# Fitting a helical minibinder to MreC

The surface this binder covers on MreC, a bacterial cell shape-determining protein, is made largely of strands and loops. Leucine, valine and proline form a greasy patch, bordered by aromatic rings and charged side chains.

The MreC sequence, from Synergistota: MLKGVTSAWLHGLAATSIALLFLAVSPGSPVVDRAVEVTAVVLELPERPALWARHMVSEGASWVGGVRRLQGRVRSLELENARLRATLEERSELRVTSGSGLVPARIDIRPPALWWNEVRIDKGSRDGIEEGMPALQRGFLVGRVSRVFPDHSWVDILTSTHLYVPVVIDETRDLGVLAGNGKGEIDLLYIPEYKVLRPGMRISTALVSDILPAGIPVGEISEKEPDIEGGFRVYHVSPGADISVMDSLLIMTGEGRP

The starting minibinder, 94 residues long: EEEEEEEEELEELAERIIRLIRSQKEGYKELIEKLANDPYFTPKDVRRFKELLQVQNERDIVEAAEELLEKADDDEERERIIERFREVFAELLE

The predicted pose of the binder on its target:
Amino acid sequence: MLKGVTSAWLHGLAATSIALLFLAVSPGSPVVDRAVEVTAVVLELPERPALWARHMVSEGASWVGGVRRLQGRVRSLELENARLRATLEERSELRVTSGSGLVPARIDIRPPALWWNEVRIDKGSRDGIEEGMPALQRGFLVGRVSRVFPDHSWVDILTSTHLYVPVVIDETRDLGVLAGNGKGEIDLLYIPEYKVLRPGMRISTALVSDILPAGIPVGEISEKEPDIEGGFRVYHVSPGADISVMDSLLIMTGEGRP
Amino acid sequence: EEEEEEEEELEELAERIIRLIRSQKEGYKELIEKLANDPYFTPKDVRRFKELLQVQNERDIVEAAEELLEKADDDEERERIIERFREVFAELLE
Repeated sequence: MLKGVTSAWLHGLAATSIALLFLAVSPGSPVVDRAVEVTAVVLELPERPALWARHMVSEGASWVGGVRRLQGRVRSLELENARLRATLEERSELRVTSGSGLVPARIDIRPPALWWNEVRIDKGSRDGIEEGMPALQRGFLVGRVSRVFPDHSWVDILTSTHLYVPVVIDETRDLGVLAGNGKGEIDLLYIPEYKVLRPGMRISTALVSDILPAGIPVGEISEKEPDIEGGFRVYHVSPGADISVMDSLLIMTGEGRP
Repeated sequence: EEEEEEEEELEELAERIIRLIRSQKEGYKELIEKLANDPYFTPKDVRRFKELLQVQNERDIVEAAEELLEKADDDEERERIIERFREVFAELLE
């Protein structure tokens, strides 16, 4: 009976404070104003604030994660379908067009001095290529279109020092950022030090933009031990595609784009 | 004596967690600036990612505080731990 009266009050106060932080940083929403009013009332009922606030935070995070997981799964299935169709196009001339939202391209220049930074492809603006479009190989992200010309374009690849890619760990839903070192290595940055990820956990794109959709597979956590830097762990990434010896790419132009 | 050592251990663990939270705040600010300066991310994209990071961080803080408070058997220790997390929460709002 005495178990946790003070503990429940303490848990409620901490959880309520954290919930207020979460709600206060939501951008200018009428929901934020309503939630602040509700939280203020809850603070006057100390015996139950911990459970209420914990359920609010847990359900909010679960709903956001559930929605994003569904969206990511739909996009993954669409990408897998597009990958299968692209394979069929390589074996058949009937599917040479860009009507599927993927544009096949050959790498025609890969400068030795910039081997890990960029490649040139034989598709340009005449083929529907725009800056910022994702580049794929075998259904995995390998880069982003950086410069576009009428008949060709350049692609910054994941090993480049110029490409930052927001990602999520599929198994844990932890957020991070991929960055290359220009030497053929890809790191996963901004994972909190207290989060331990295992080798083989899958990495997919997280940030949804007009051009780079969420849920594109990138690779997995490698077997190499992580480093610790400034409160974060730096993991090493094994890309899903073979970036060292690529000779072709698919550029994702997006279905139904105007 | 063992209770005193366990109490000091819990408070030391709480202070370690708080230091990690503070160090992460600066790293996340740097990340958001990097993304905001990238020509291929709109302000809406950056705000969306910032919101996701904040939800993750808040969940992690709540879980850490709950674990520490469950281990404490002394009401005075619990109050000290909560006050420290309250101070960190106030810093995050600034």

The binder's Leu31, Leu35, Phe49 and Leu53 cover the patch formed by MreC's Pro166, Leu175, Val177 and Leu207. Each variant makes several replacements in the parent sequence, the best design so far, and is compared with it. All structures and binding outcomes here are computer predictions, not measurements.

## 1. Leu52Phe + Leu53Val + Leu69Ile + Ile82Val

With Leu52Phe + Leu53Val + Leu69Ile + Ile82Val, predicted binding is about the same. The larger Phe52 reaches MreC's Leu207 and Val208, while the shorter Val53 only grazes Leu175, so gain and loss may cancel. The other two positions make no lasting contact, and the parent sequence stays.

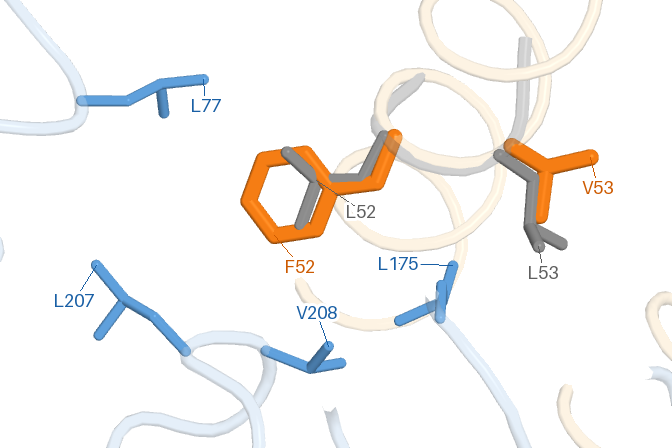
Leu52Phe + Leu53Val with MreC's Leu175, Leu207 and Val208, showing old side chains in gray, new ones in orange and target residues in blue. Throughout, dashed lines are the polar contacts of just the one model drawn; the text goes by what most predictions agree on, which may be fewer bonds.

## 2. Leu31Arg + Arg48Tyr + Leu53Met + Ile82Met

Leu31Arg + Arg48Tyr + Leu53Met + Ile82Met makes predicted binding far weaker, and the binder cannot be placed reliably. In the parent sequence, Leu31 rests on MreC's Val177 and Tyr190, and Arg48 hydrogen-bonds to the backbone of Val208. Burying a charge at 31 and disturbing that bond are both plausible costs.

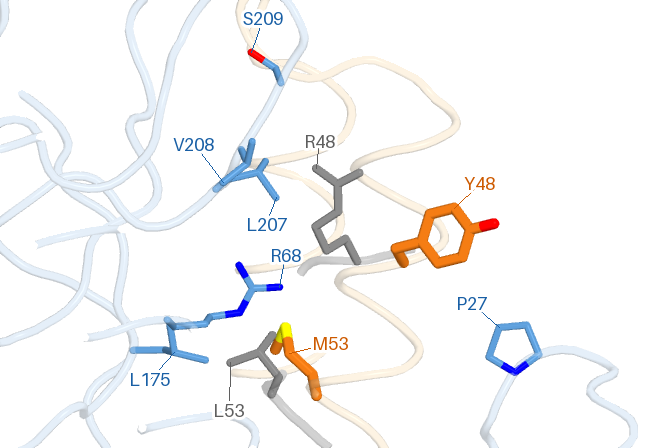
Arg48Tyr + Leu53Met overlaid on the parent pose, with MreC's Leu175, Leu207 and Val208.

## 3. Leu31Met + Leu35Ala + Phe49Leu + Val55Ile

For Leu31Met + Leu35Ala + Phe49Leu + Val55Ile, predicted binding is much weaker, with no dependable structure of the complex. The original Leu35 touches MreC's Pro166, and Phe49 spans Pro166, Val177 and Leu207. Shrinking both probably leaves the greasy patch poorly covered.

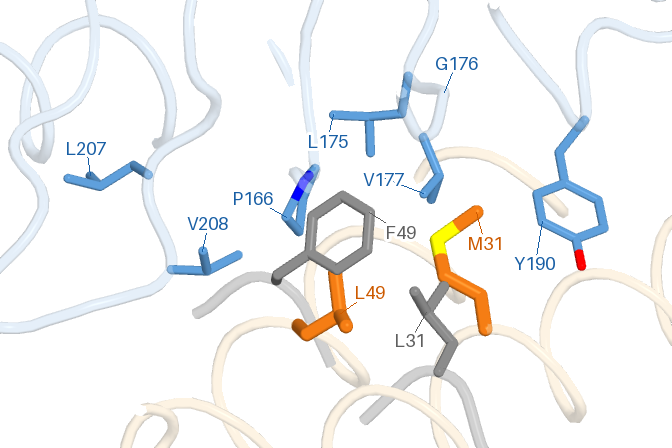
Phe49Leu + Leu31Met with MreC's Pro166, Val177, Tyr190 and Leu207.

## 4. Tyr40Phe + Phe49Leu + Arg59Glu + Leu92Phe

Tyr40Phe + Phe49Leu + Arg59Glu + Leu92Phe sharply weakens predicted binding and leaves the binder's position uncertain. Phe40 lacks the hydroxyl that likely bonds Tyr40 to the backbone of MreC's Ser146, and position 49 again loses its ring. Glu59 might relieve repulsion from the target's Lys195, but any such benefit is hidden.

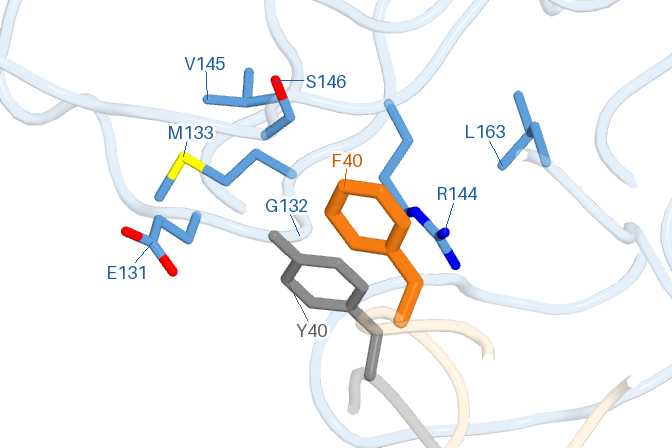
Tyr40Phe overlaid on the parent pose, with MreC's Glu131, Arg144 and Ser146.

## 5. Gln24Arg + Glu58Lys

After Gln24Arg + Glu58Lys, predicted binding is far weaker and no clear pose emerges. The parent's Gln24 lies against MreC's Pro192 and Phe232 and bonds to the backbone of Gly231, a niche that may not suit a long, charged arginine. Binder Glu58 has no stable contact, though its charge reversal could also matter.

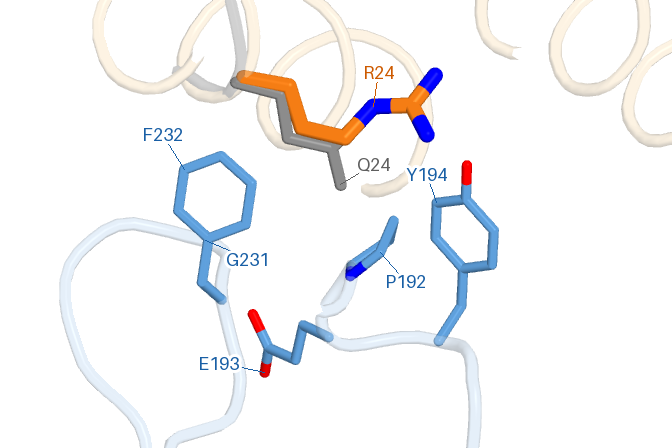
Gln24Arg overlaid on the parent pose, with MreC's Pro192, Gly231 and Phe232.

## 6. Arg48Leu + Glu58Lys + Arg59Gly + Leu69Ile

Arg48Leu + Glu58Lys + Arg59Gly + Leu69Ile gives much weaker predicted binding, without a trustworthy placement. Leucine cannot reproduce Arg48's hydrogen bond to MreC's Val208, and a flexible glycine may destabilize the binder's second helix.

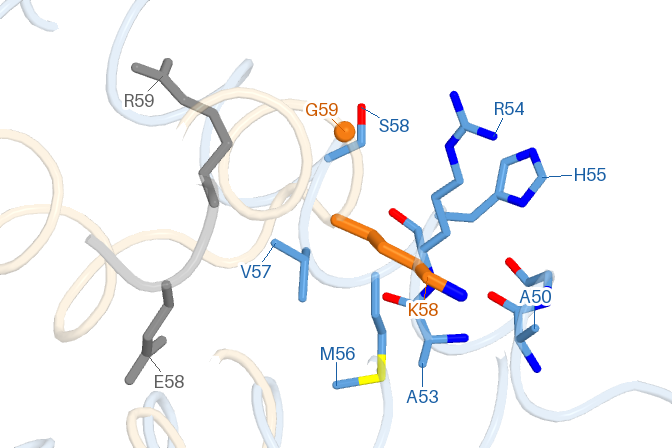
Glu58Lys + Arg59Gly overlaid on the parent pose, with MreC's Arg54, His55 and Ser58.

## 7. Glu30Ile + Tyr40His + Asp45Trp + Glu58Trp

With Glu30Ile + Tyr40His + Asp45Trp + Glu58Trp, predicted binding falls steeply and the pose is unresolved. The binder's small Asp45 sits against MreC's Leu207 and Ser209, where tryptophan may not fit. His40 may also fall short of the contacts tyrosine makes.

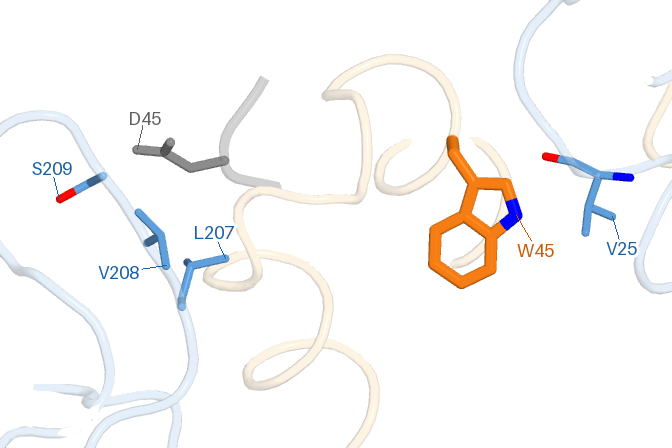
Asp45Trp overlaid on the parent pose, with MreC's Leu207, Val208 and Ser209.

## 8. Arg16Glu + Gln24Thr

Arg16Glu + Gln24Thr makes predicted binding stronger, and this variant becomes the parent sequence. Thr24 gives up the bond to MreC's Gly231 but still nestles against Pro192 and Phe232, suggesting that a compact side chain is enough.

The binder also shifts: its Lys44 gains a salt bridge to the target's Asp210, while its Leu35 leaves Pro166. Position 16 makes no steady contact before or after, but the credit cannot be divided between the replacements.

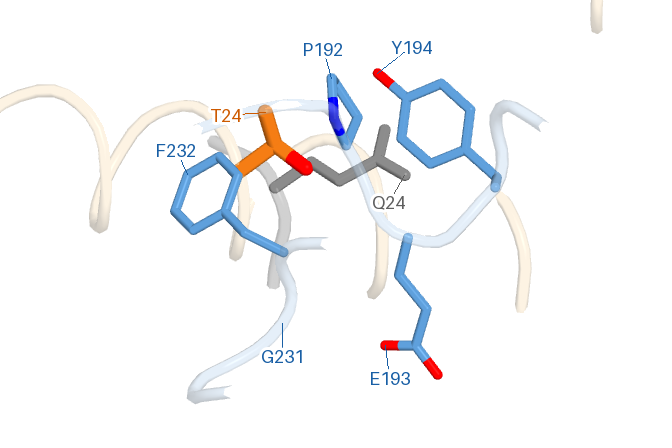
Gln24Thr with MreC's Pro192, Gly231 and Phe232.

## 9. Gln56Asn + Val62Thr

Gln56Asn + Val62Thr leaves predicted binding far weaker, with no convincing arrangement on the target. The parent's Gln56 hydrogen-bonds to the backbone of MreC's Leu175, and asparagine, one carbon shorter, may not reach. Binder Val62 has no regular partner, although threonine could affect its helix.

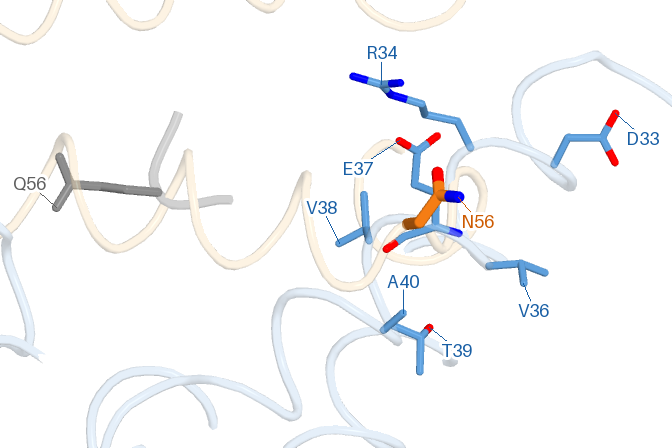
Gln56Asn overlaid on the parent pose, with MreC's Asp33, Arg34 and Glu37.

## 10. Leu20Ala + Glu70Asp

Under Leu20Ala + Glu70Asp, predicted binding is essentially unchanged, so the parent sequence stands. In a shifted pose, Ala20 still meets MreC's Tyr194, which suggests that leucine's bulk is dispensable here. Position 70 stays out of the interface.

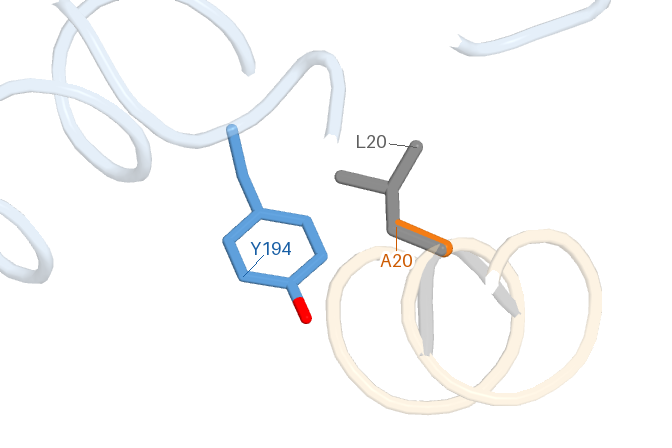
Leu20Ala with MreC's Tyr194, the old binder overlaid on the new pose.

## 11. Glu66Gln + Phe89Leu

Glu66Gln + Phe89Leu makes little difference to predicted binding and is not kept. The pose moves, but neither binder position engages MreC consistently before or after, which fits the neutral result.

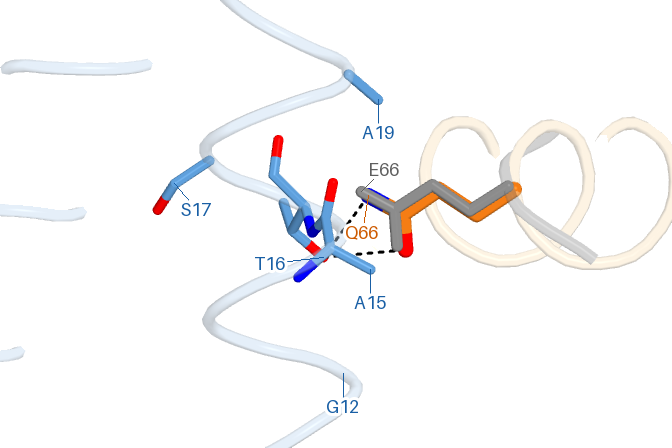
An overlay of Glu66Gln with MreC's Gly12, Ala15 and Thr16.

## 12. Phe41Ser + Arg86Lys

With Phe41Ser + Arg86Lys, predicted binding holds roughly level, and the parent sequence remains. Ser41 loses the ring's contacts with MreC's Pro166 and Val208, and Lys86 loses arginine's contact with Phe22. Either these contribute little, or a new contact between binder Tyr40 and target Asp156 compensates.

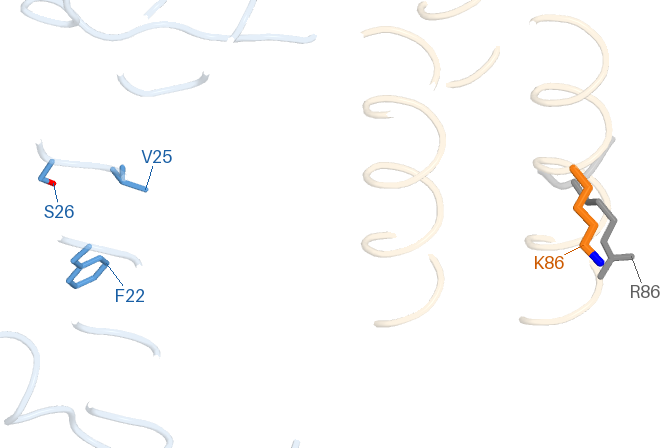
Arg86Lys with MreC's Phe22, Val25 and Ser26.

## 13. Ile17Phe + Phe41His + Asp45Ser + Leu52Met

Ile17Phe + Phe41His + Asp45Ser + Leu52Met strengthens predicted binding, and all four replacements enter the parent sequence. Phe17 reaches MreC's Tyr194, where isoleucine has no steady contact. His41 stays on the target's Pro166 and uses its polar ring to bond to the backbone of Tyr164. Ser45 keeps touching Ser209, and flexible Met52 settles onto Leu175 and Val208, which leucine only brushes.

The binder repositions, adding contacts with MreC's Leu77, Tyr190 and Lys195 while losing salt bridges to Asp174 and Asp210. Better packing may outweigh those losses, but no single replacement can claim the gain.

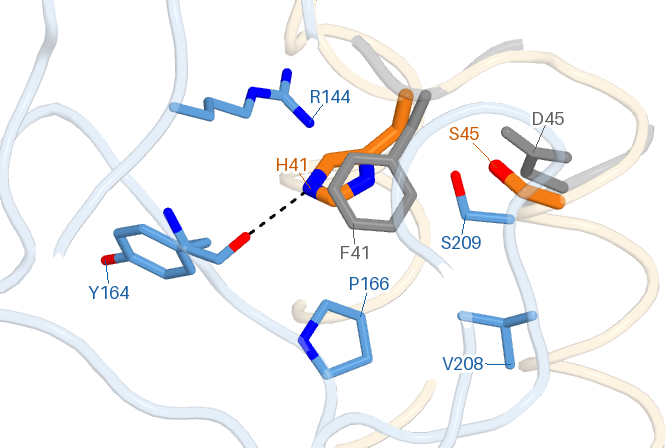
An overlay of Phe41His + Asp45Ser with MreC's Tyr164, Pro166 and Ser209.

## 14. Leu31Met + Leu35Pro + Phe49Tyr + Leu53Met

For Leu31Met + Leu35Pro + Phe49Tyr + Leu53Met, predicted binding is far weaker, and the binder finds no reliable seat. All four positions face the greasy patch. Proline probably disrupts the first helix, and Tyr49 may push a hydroxyl among MreC's nonpolar Pro166, Leu175, Val177 and Val208.

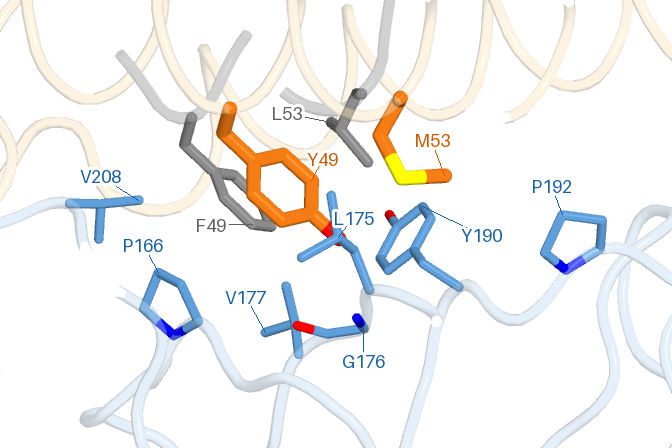
Phe49Tyr + Leu53Met overlaid on the parent pose, with MreC's Pro166, Leu175 and Val177.

## 15. Leu35Tyr + Glu58Asp + Arg59His + Val62Ile

Leu35Tyr + Glu58Asp + Arg59His + Val62Ile greatly weakens predicted binding. In the current parent sequence, Glu58 leans on MreC's Leu70 and forms a salt bridge with Arg73; the shorter Asp58 does neither. Tyr35 touches the target's Pro166 and Val208, but its bulk may displace binder His41, which loses its hold on Tyr164 and Pro166.

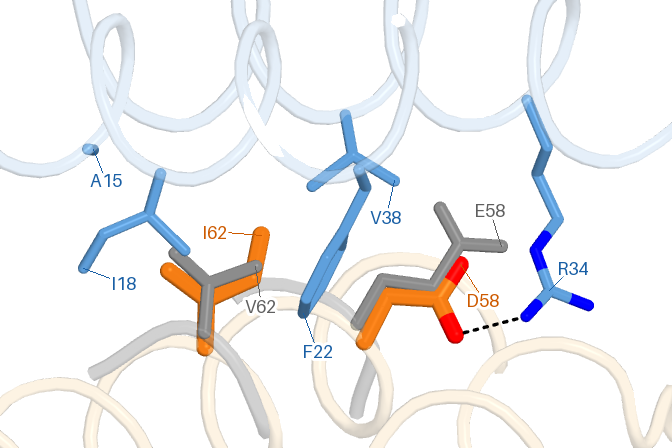
An overlay of Val62Ile + Glu58Asp with MreC's Ile18, Phe22 and Arg34.

## 16. Ser45Val + Phe49Ala + Leu53Phe + Arg59Ile

With Ser45Val + Phe49Ala + Leu53Phe + Arg59Ile, predicted binding is much weaker. Ala49 gives up the ring's broad contact and merely skims MreC's Leu207, while binder Gln56 loses its bond to Leu175. Val45 and Phe53 add contacts with the target's Val208 and Gly176, respectively, apparently too little to compensate.

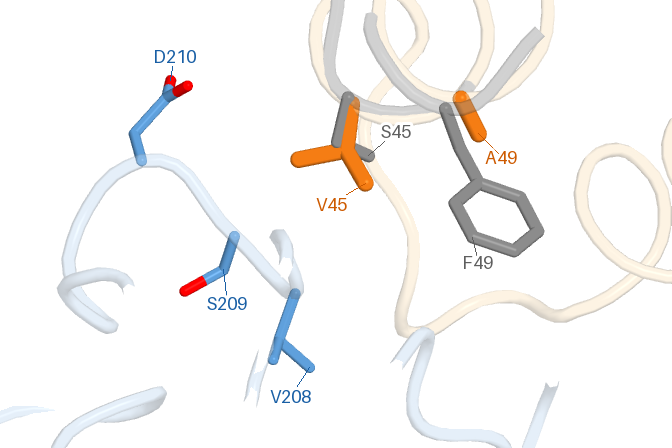
An overlay of Phe49Ala + Ser45Val with MreC's Val208, Ser209 and Asp210.

## What MreC wants from a binder

The best design is variant 13, carrying Arg16Glu + Ile17Phe + Gln24Thr + Phe41His + Asp45Ser + Leu52Met. Its interface is confidently modelled, and its predicted binding is far stronger than the starting design's.

Its sequence: EEEEEEEEELEELAEEFIRLIRSTKEGYKELIEKLANDPYHTPKSVRRFKEMLQVQNERDIVEAAEELLEKADDDEERERIIERFREVFAELLE

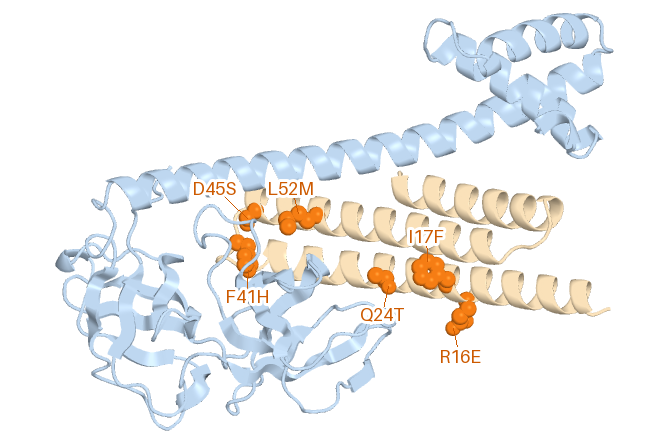
The final complex, with MreC in pale blue, the binder in pale orange and side chains that differ from the start as orange spheres.

The predictions favor a nonpolar center, with binder Leu31, Leu35, Phe49, Met52 and Leu53 covering MreC's Pro166, Leu175, Val177 and Val208. Every variant that replaces Leu31, Leu35 or Phe49 fares far worse, though always alongside other changes.

Around that center, they favor polar side chains with enough reach: binder Tyr40 to target Asp156, Arg48 to Glu80, Gln56 to the Leu175 backbone, and Glu58 to Arg73. The improved combinations also bring an aromatic ring at 17, a compact threonine at 24, a hydrogen-bonding ring at 41 and a small serine at 45.

With the caution that no replacement is tested alone, the predictions argue against arginine at binder positions 24 and 31, great bulk at 35 and 45, shorter side chains at 56 and 58, proline or glycine within the contacting helices and, above all, giving up the phenylalanine at 49.